# Mutations in a minibinder against a streptococcal diguanylate cyclase

The target is a diguanylate cyclase from Streptococcus, possibly a single domain of it.

Target sequence: MTTAISIIGQGKMGQALARHFEQAGISVQILGREQEVVQGKFVVFAVPYEDMISLIYPNQEHFTDKIIIDISNPLDYKTKKSLLALDESVSLKLASQFPDLTFIKAFNTTFTSSRVIATESPLVMIAGDSSSAKEKLITLLNQSHFKTIDMGNLDRSRDLEAFARVQLSLLEAGHIKPLKSFAL

Starting binder sequence: SEEERLFREFLEENPDYLEDAGEKQLRSFLRAGRGIRESGRPLPPELKEEAEGYLKLYDDFEEFVARKRRER

Backbone model:
């Protein structure tokens, strides 16, 4: 069995993502910070932004043949405000810092918490500058019950991070069910 | 862990670090600074400004640890 996705991060979100992918028939590997071989073509960092820096910066050559998936939502949960400037996103920052690596923004709006457990057809909105990388991800997900929408270039990751902030407000106002993944 | 205990003590002596970040986030900054300092890799211009903050935190903490070890 060939691992499709390697998840770096063993906290609640990392474990929940592994469960979601396995339930979709996608083979996953969960890793911590130790020196383990990253087996998947797709790499998900389920860790804070600064820990992504600490893991990537010293080990950039380990990721040159990988597609890195940014699932993060940089927001203050009390104020619902972004932790970043309006013209920034985590994905754009990483891509500018590591121009030889491939980044896709995906899943940040699909699984809004580690407690999400049910949906019929979860929707994955995808942004990235590599058409071939996005096609590979879409092909993987189309083998499952995931629905995908290609949102365009990586600069659209600002819109996806903003959408996640709207989702949080709707959730807290009682207009979104907390245990359902995002779907249309 | 001993590092987590020492880092907490460091923050007690240097409370200004807590004005804009919590301890968890500061530990992530510390790990980033360590990675940058210890790897010896060229620093991309796009990371330079934020790395200065990570590196200052890391260097300050390493000085604190060195002082504590001399006091043992």
């Amino acid at each position: 069995m060939t691992t499709a996705i390697s998840i770096i991060g063993q906290g609640k979100m990392g474990q929940a993502l592994a469960r979601h992918f396995e339930q979709a028939g996608i083979s996953v590997q969960i890793l911590g910070r130790e020196q383990e071989v990253v087996q998947g073509k797709f790499v998900v960092f389920a860790v804070p932004y600064e820990d992504m820096i600490s893991l990537i910066y010293p080990n950039q050559e380990h990721f040159t043949d990988k597609i890195i998936i940014d699932i993060s939502n940089p927001l203050d949960y009390k104020t619902k405000k972004s932790l970043l400037a309006l013209d920034e996103s985590v994905s754009l920052k990483l891509a500018s810092q590591f121009p030889d690596l491939t980044f896709i923004k995906a899943f940040n709006t699909t699984f809004t918490s580690s407690r999400v457990i049910a949906t019929e057809s979860p929707l994955v909105m995808i942004a990235g500058d590599s058409s071939s990388a996005k096609e590979k991800l879409i092909t993987l997900l189309n083998q499952s019950h995931f629905k995908t929408i290609d949102m365009g270039n990586l600069d659209r990751s600002r819109d996806l991070e903003a959408f996640a902030r709207v989702q949080l407000s709707l959730l807290e106002a009682g207009h979104i069910k907390p245990l359902k993944s995002f779907a249309l | 862990s001993e590092e987590e205990r020492l880092f907490r003590e460091f923050l007690e002596e240097n409370p200004d670090y807590l004005e804009d970040a919590g301890e968890k986030q500061l530990r992530s900054f510390l790990r980033a600074g360590r990675g940058i300092r210890e790897s010896g890799r060229p620093l991309p211009p796009e990371l330079k400004e934020e790395a200065e903050g990570y590196l200052k935190l890391y260097d300050d903490f390493e000085e604190f640890v060195a002082r504590k070890r001399r006091e043992r």

All structures and binding effects are computed rather than measured, and may be in error.

## Phe29Gln

The Phe29Gln mutant is predicted to bind more strongly than the starting design and becomes the baseline. Either side chain, on binder helix 3, rests against target Glu50. In the mutant, binder Gln25 gains a hydrogen bond to that glutamate, while the binder's own Glu50 loses one to target Gln97. A polar amide probably suits the acidic neighbor better than an aromatic ring does.

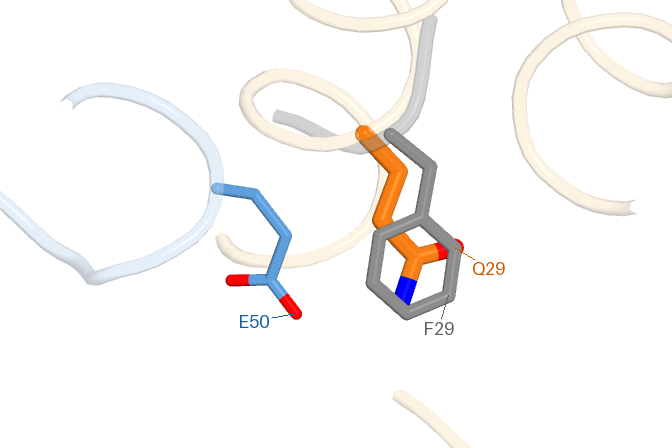
Phe29Gln beside target Glu50, with the old side chain in gray, the new in orange and the target residue in blue. These views use one predicted model apiece and draw its polar contacts as dashes; the text counts only contacts that most of the models share.

## Ala32Gly/Leu47Lys/Glu50Leu

Compared with the baseline, Ala32Gly/Leu47Lys/Glu50Leu shows a large loss of predicted affinity and is dropped. The mutant cannot be placed reliably on the target. In the baseline, Ala32 on helix 3 touches target Ile53, and Leu47 on helix 4 lies against target Ile53, Tyr57 and Gln97. Binder Glu50 hydrogen-bonds to target Tyr49 and forms a salt bridge with Lys93. Disrupted nonpolar packing and a lost charge pair could both contribute, but their effects cannot be separated.

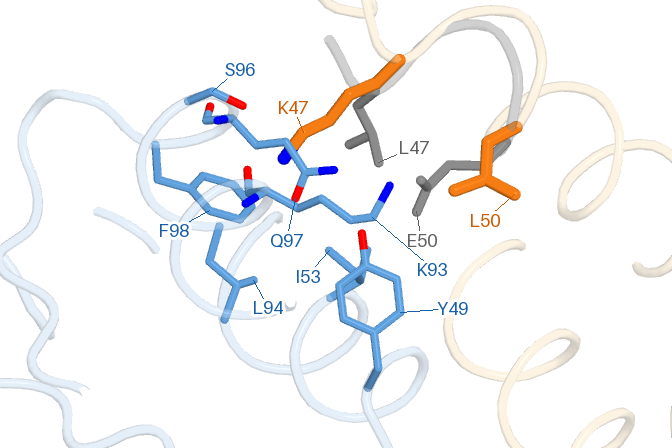
Glu50Leu and Leu47Lys overlaid on the baseline pose, near target Tyr49, Ile53, Lys93 and Gln97.

## Glu50Thr

Computed affinity after Glu50Thr turns out far lower, so the baseline stands. Threonine hydrogen-bonds to target Lys93, but gives up the salt bridge and the contacts with target Tyr49. Binder Leu47 also parts from target Ile53, although Ser39 gains contact with target Tyr57. A short, neutral side chain appears unable to replace the carboxylate linking Tyr49 and Lys93.

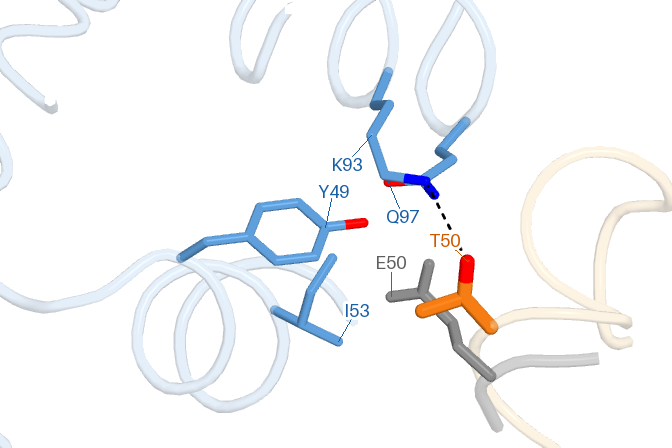
Glu50Thr with target Tyr49, Ile53, Lys93 and Gln97.

## Leu43Met

For Leu43Met, the prediction is greatly weakened binding, and leucine is retained. In the baseline, this residue in the loop between helices 3 and 4 leans on target Tyr57. The mutant yields no dependable complex, so its contacts are unknown. Since methionine is also hydrophobic, leucine's branched shape may be what matters.

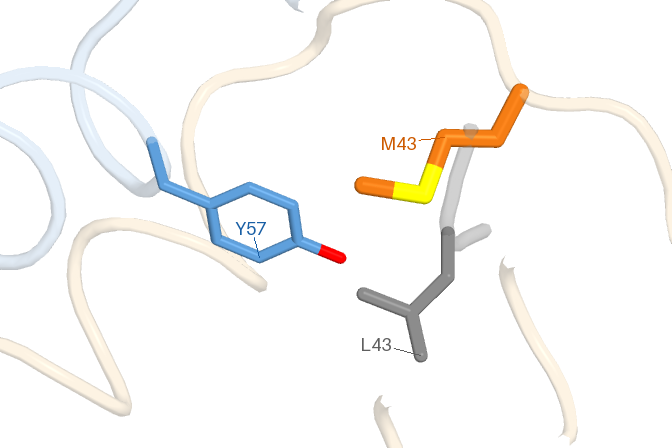
Leu43Met superimposed on the baseline pose beside target Tyr57.

## Ala32Ile

Ala32Ile would seem to leave modelled affinity far lower and is not kept. Alanine on helix 3 sits against target Ile53, whereas the mutant's binding position is uncertain. There is probably too little room between the binder and target helices for a bulky, branched side chain.

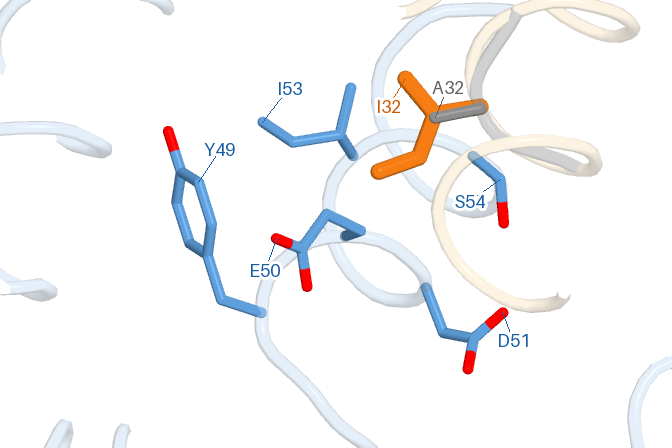
Ala32Ile overlaid on the baseline pose, with target Glu50, Ile53, Ser54 and their neighbors.

## Arg41Ala

Arg41Ala is predicted to be unfavorable for binding and is set aside. Arg41, in the binder loop, lies along target Tyr57 and Pro58, hydrogen-bonds to the Tyr57 backbone and forms a salt bridge with target Glu61. Alanine keeps only the packing and its own backbone hydrogen bond with Tyr57.

Binder Pro42 also loses its backbone bond to Tyr57. Binder Ser39 and Pro44 now meet that tyrosine, and Pro44 reaches target Gln97, but these contacts apparently do not compensate.

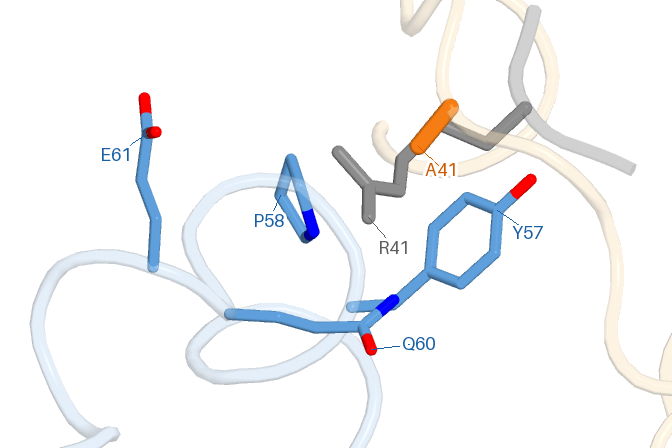
Arg41Ala with target Tyr57, Pro58, Gln60 and Glu61.

## Arg41Ser

The Arg41Ser mutant is expected to bind less strongly than the baseline, so arginine stays. Like alanine, serine retains packing and a backbone hydrogen bond with target Tyr57 but loses Pro58 and Glu61. Binder Pro42 again loses its bond to Tyr57, and Ser39 shifts from Pro58 to Tyr57. Binder Pro44 gains contact with Tyr57, and binder Glu50 a hydrogen bond to target Gln97. A small hydroxyl group seems no substitute for arginine's reach and charge.

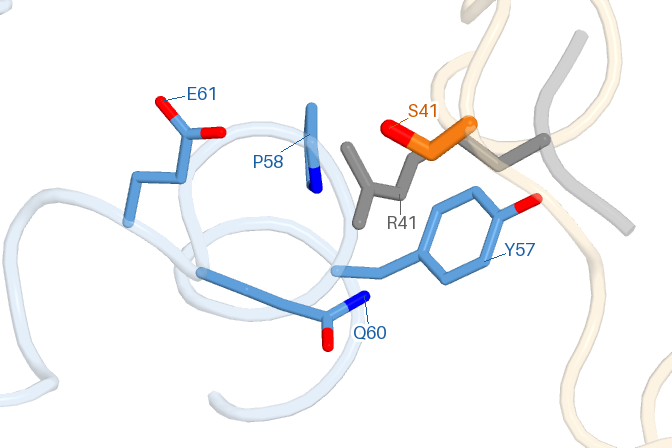
Arg41Ser with target Tyr57, Pro58, Gln60 and Glu61.

## Asp20Gln/Glu50Asp/Glu52Arg

Relative to the baseline, Asp20Gln/Glu50Asp/Glu52Arg shows a gain in predicted affinity, and all three mutations are carried forward. Binder Asp50 preserves the hydrogen bond to target Tyr49 and the salt bridge with Lys93, though it lacks glutamate's packing against Tyr49. Positions 20 on helix 2 and 52 on helix 4 make no lasting target contact before or after.

The contacts do not explain the gain. The shorter acid or the binder's less negative net charge might help, but no single mutation can be credited.

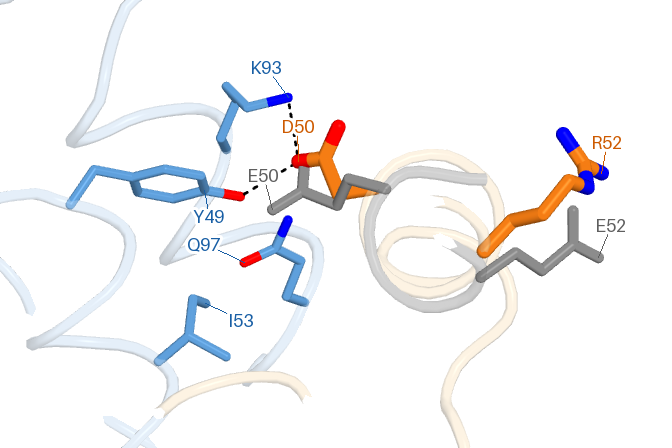
Glu50Asp and Glu52Arg with target Tyr49, Ile53, Lys93 and Gln97.

## Arg41Gln

Modelled affinity following Arg41Gln comes out lower, and the mutation is discarded. Glutamine keeps the packing and main-chain hydrogen bond with target Tyr57, while its side chain bonds to the backbone of Pro58 instead of Tyr57. Packing against Pro58 and the salt bridge with Glu61 disappear. Alanine and serine share these losses, which suggests that the site calls for both length and positive charge.

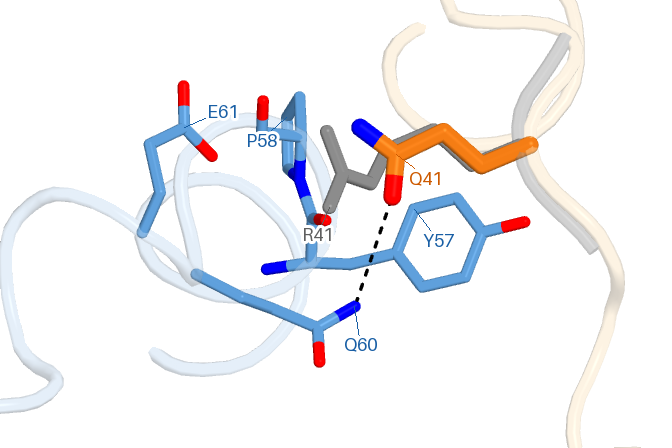
Arg41Gln with target Tyr57, Pro58, Gln60 and Glu61.

## Asp50Asn

With Asp50Asn, binding is computed to be much weaker than in the baseline, which keeps its aspartate. Asparagine trades the salt bridge with target Lys93 for a hydrogen bond and no longer bonds to Tyr49. Binder Gln25 also loses its bond to target Glu50. Because asparagine and aspartate are nearly the same size, this result, together with Glu50Thr, points to the carboxylate as the important feature.

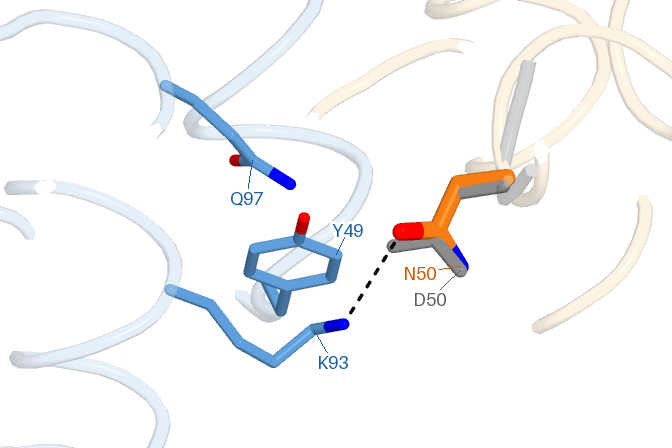
Asp50Asn with target Tyr49, Lys93 and Gln97.

## Pro42Leu

Pro42Leu appears to lower predicted affinity sharply and is not adopted. The backbone of Pro42 hydrogen-bonds to target Tyr57 in the baseline, but no trustworthy arrangement emerges for the mutant. Proline's rigid ring may hold the binder loop in the shape needed to engage this tyrosine.

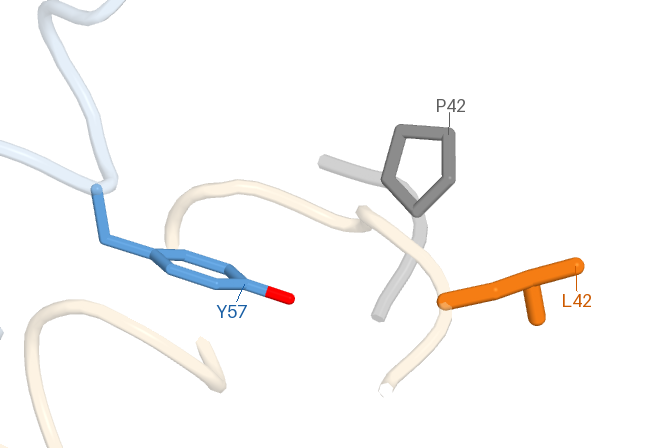
Pro42Leu laid over the baseline pose beside target Tyr57.

## Pro44Ile

The computed effect of Pro44Ile on binding is strongly unfavorable, and proline remains. This loop proline only grazes target Tyr57 and Gln97. Isoleucine makes fuller contact with Gln97, but binder Arg41 loses its backbone hydrogen bond to Tyr57, and Leu43 loses its packing there. Pro44 therefore seems to serve mainly by positioning its neighbors.

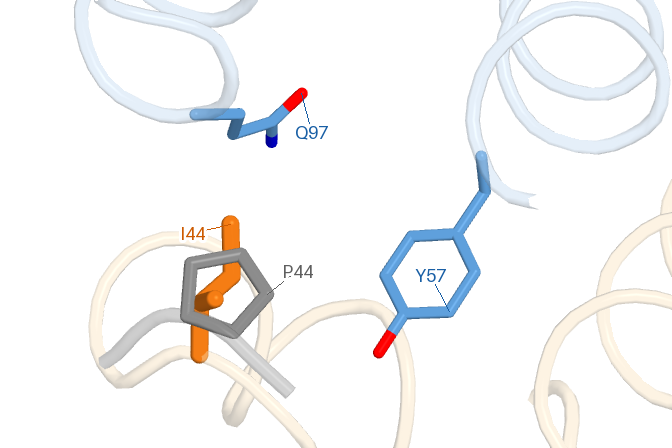
Pro44Ile with target Tyr57 and Gln97.

## Arg31Glu/Glu46Ala/Leu47Arg

The Arg31Glu/Glu46Ala/Leu47Arg mutant is predicted to bind far less strongly than the baseline and is dropped. Its placement on the target is unresolved. In the baseline, Arg31 on helix 3 pairs with target Asp51 while touching the like-charged target Arg33. On helix 4, Glu46 meets target Ser96 and Gln97, and Leu47 meets Ile53, Tyr57 and Gln97.

Reversing the charge at position 31 could relieve repulsion from Arg33 but create it with Asp51. As in the earlier mutant containing Leu47Lys, a charge also enters a largely nonpolar site, though neither mutant isolates that effect.

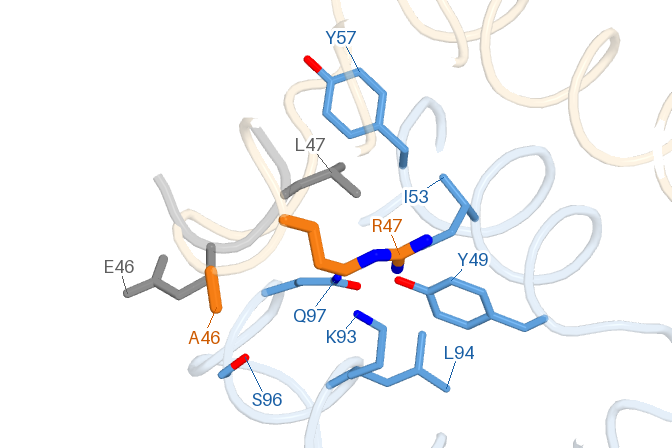
Leu47Arg and Glu46Ala overlaid on the baseline pose, near target Ile53, Tyr57, Ser96 and Gln97.

## Gln29Arg

Against the baseline, Gln29Arg shows essentially no change in predicted affinity, so glutamine is kept. Arginine maintains the contact from helix 3 to target Glu50 and adds a salt bridge with it. The cost of desolvating and ordering a long, charged side chain may cancel the benefit.

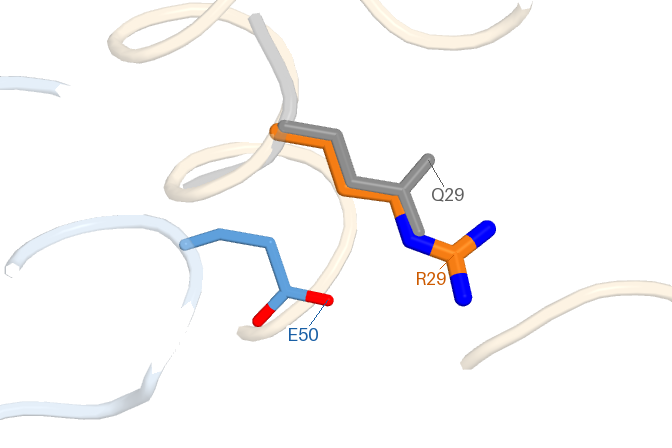
Gln29Arg beside target Glu50.

## Gly35Ala

For Gly35Ala, predicted binding improves, and the mutation is retained. Glycine on helix 3 only brushes target Tyr57 and Pro58, whereas alanine settles against Ser54 and Pro58. The methyl group probably fills a small gap, and alanine's greater helix propensity may also steady this segment.

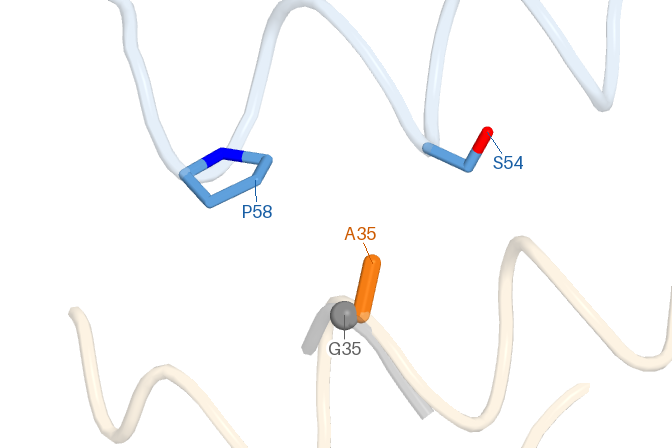
Gly35Ala with target Ser54 and Pro58.

## Final design and target preferences

The best design carries Asp20Gln/Phe29Gln/Gly35Ala/Glu50Asp/Glu52Arg. It is predicted to bind far better than the starting design, and its interface is modelled with confidence.

Final binder sequence: SEEERLFREFLEENPDYLEQAGEKQLRSQLRAGRAIRESGRPLPPELKEDARGYLKLYDDFEEFVARKRRER

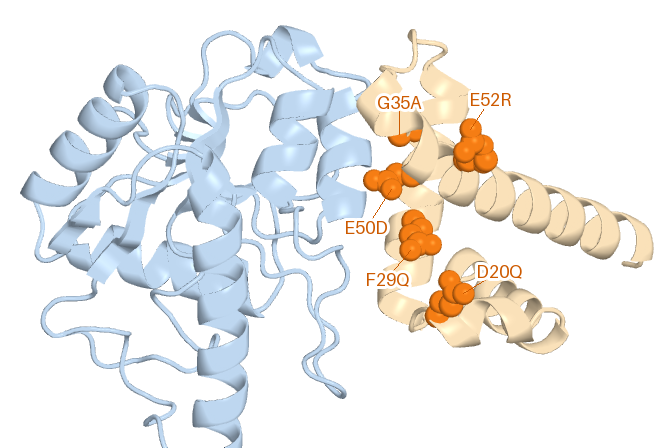
The final complex, with the target in pale blue, the binder in pale orange and side chains that differ from the start as orange spheres.

The predictions favor a binder that surrounds target Tyr57 with Ile36, Ser39, Leu47 and the loop spanning positions 41 to 44. In that loop they prefer a long, positive arginine at 41 to reach target Glu61, leucine at 43, and prolines at 42 and 44. On helix 4 they favor an acid at 50 to link target Tyr49 and Lys93, and probably a nonpolar residue at 47. On helix 3 they prefer small alanines at 32 and 35, against target Ile53, Ser54 and Pro58, and a polar residue at 29, beside target Glu50.

The changes they disfavor are neutralizing position 41 or 50, adding bulk at 32, replacing the loop prolines with large aliphatic residues and exchanging Leu43 even for methionine. A positive charge at 47 also looks best avoided, although that evidence comes only from combined mutations.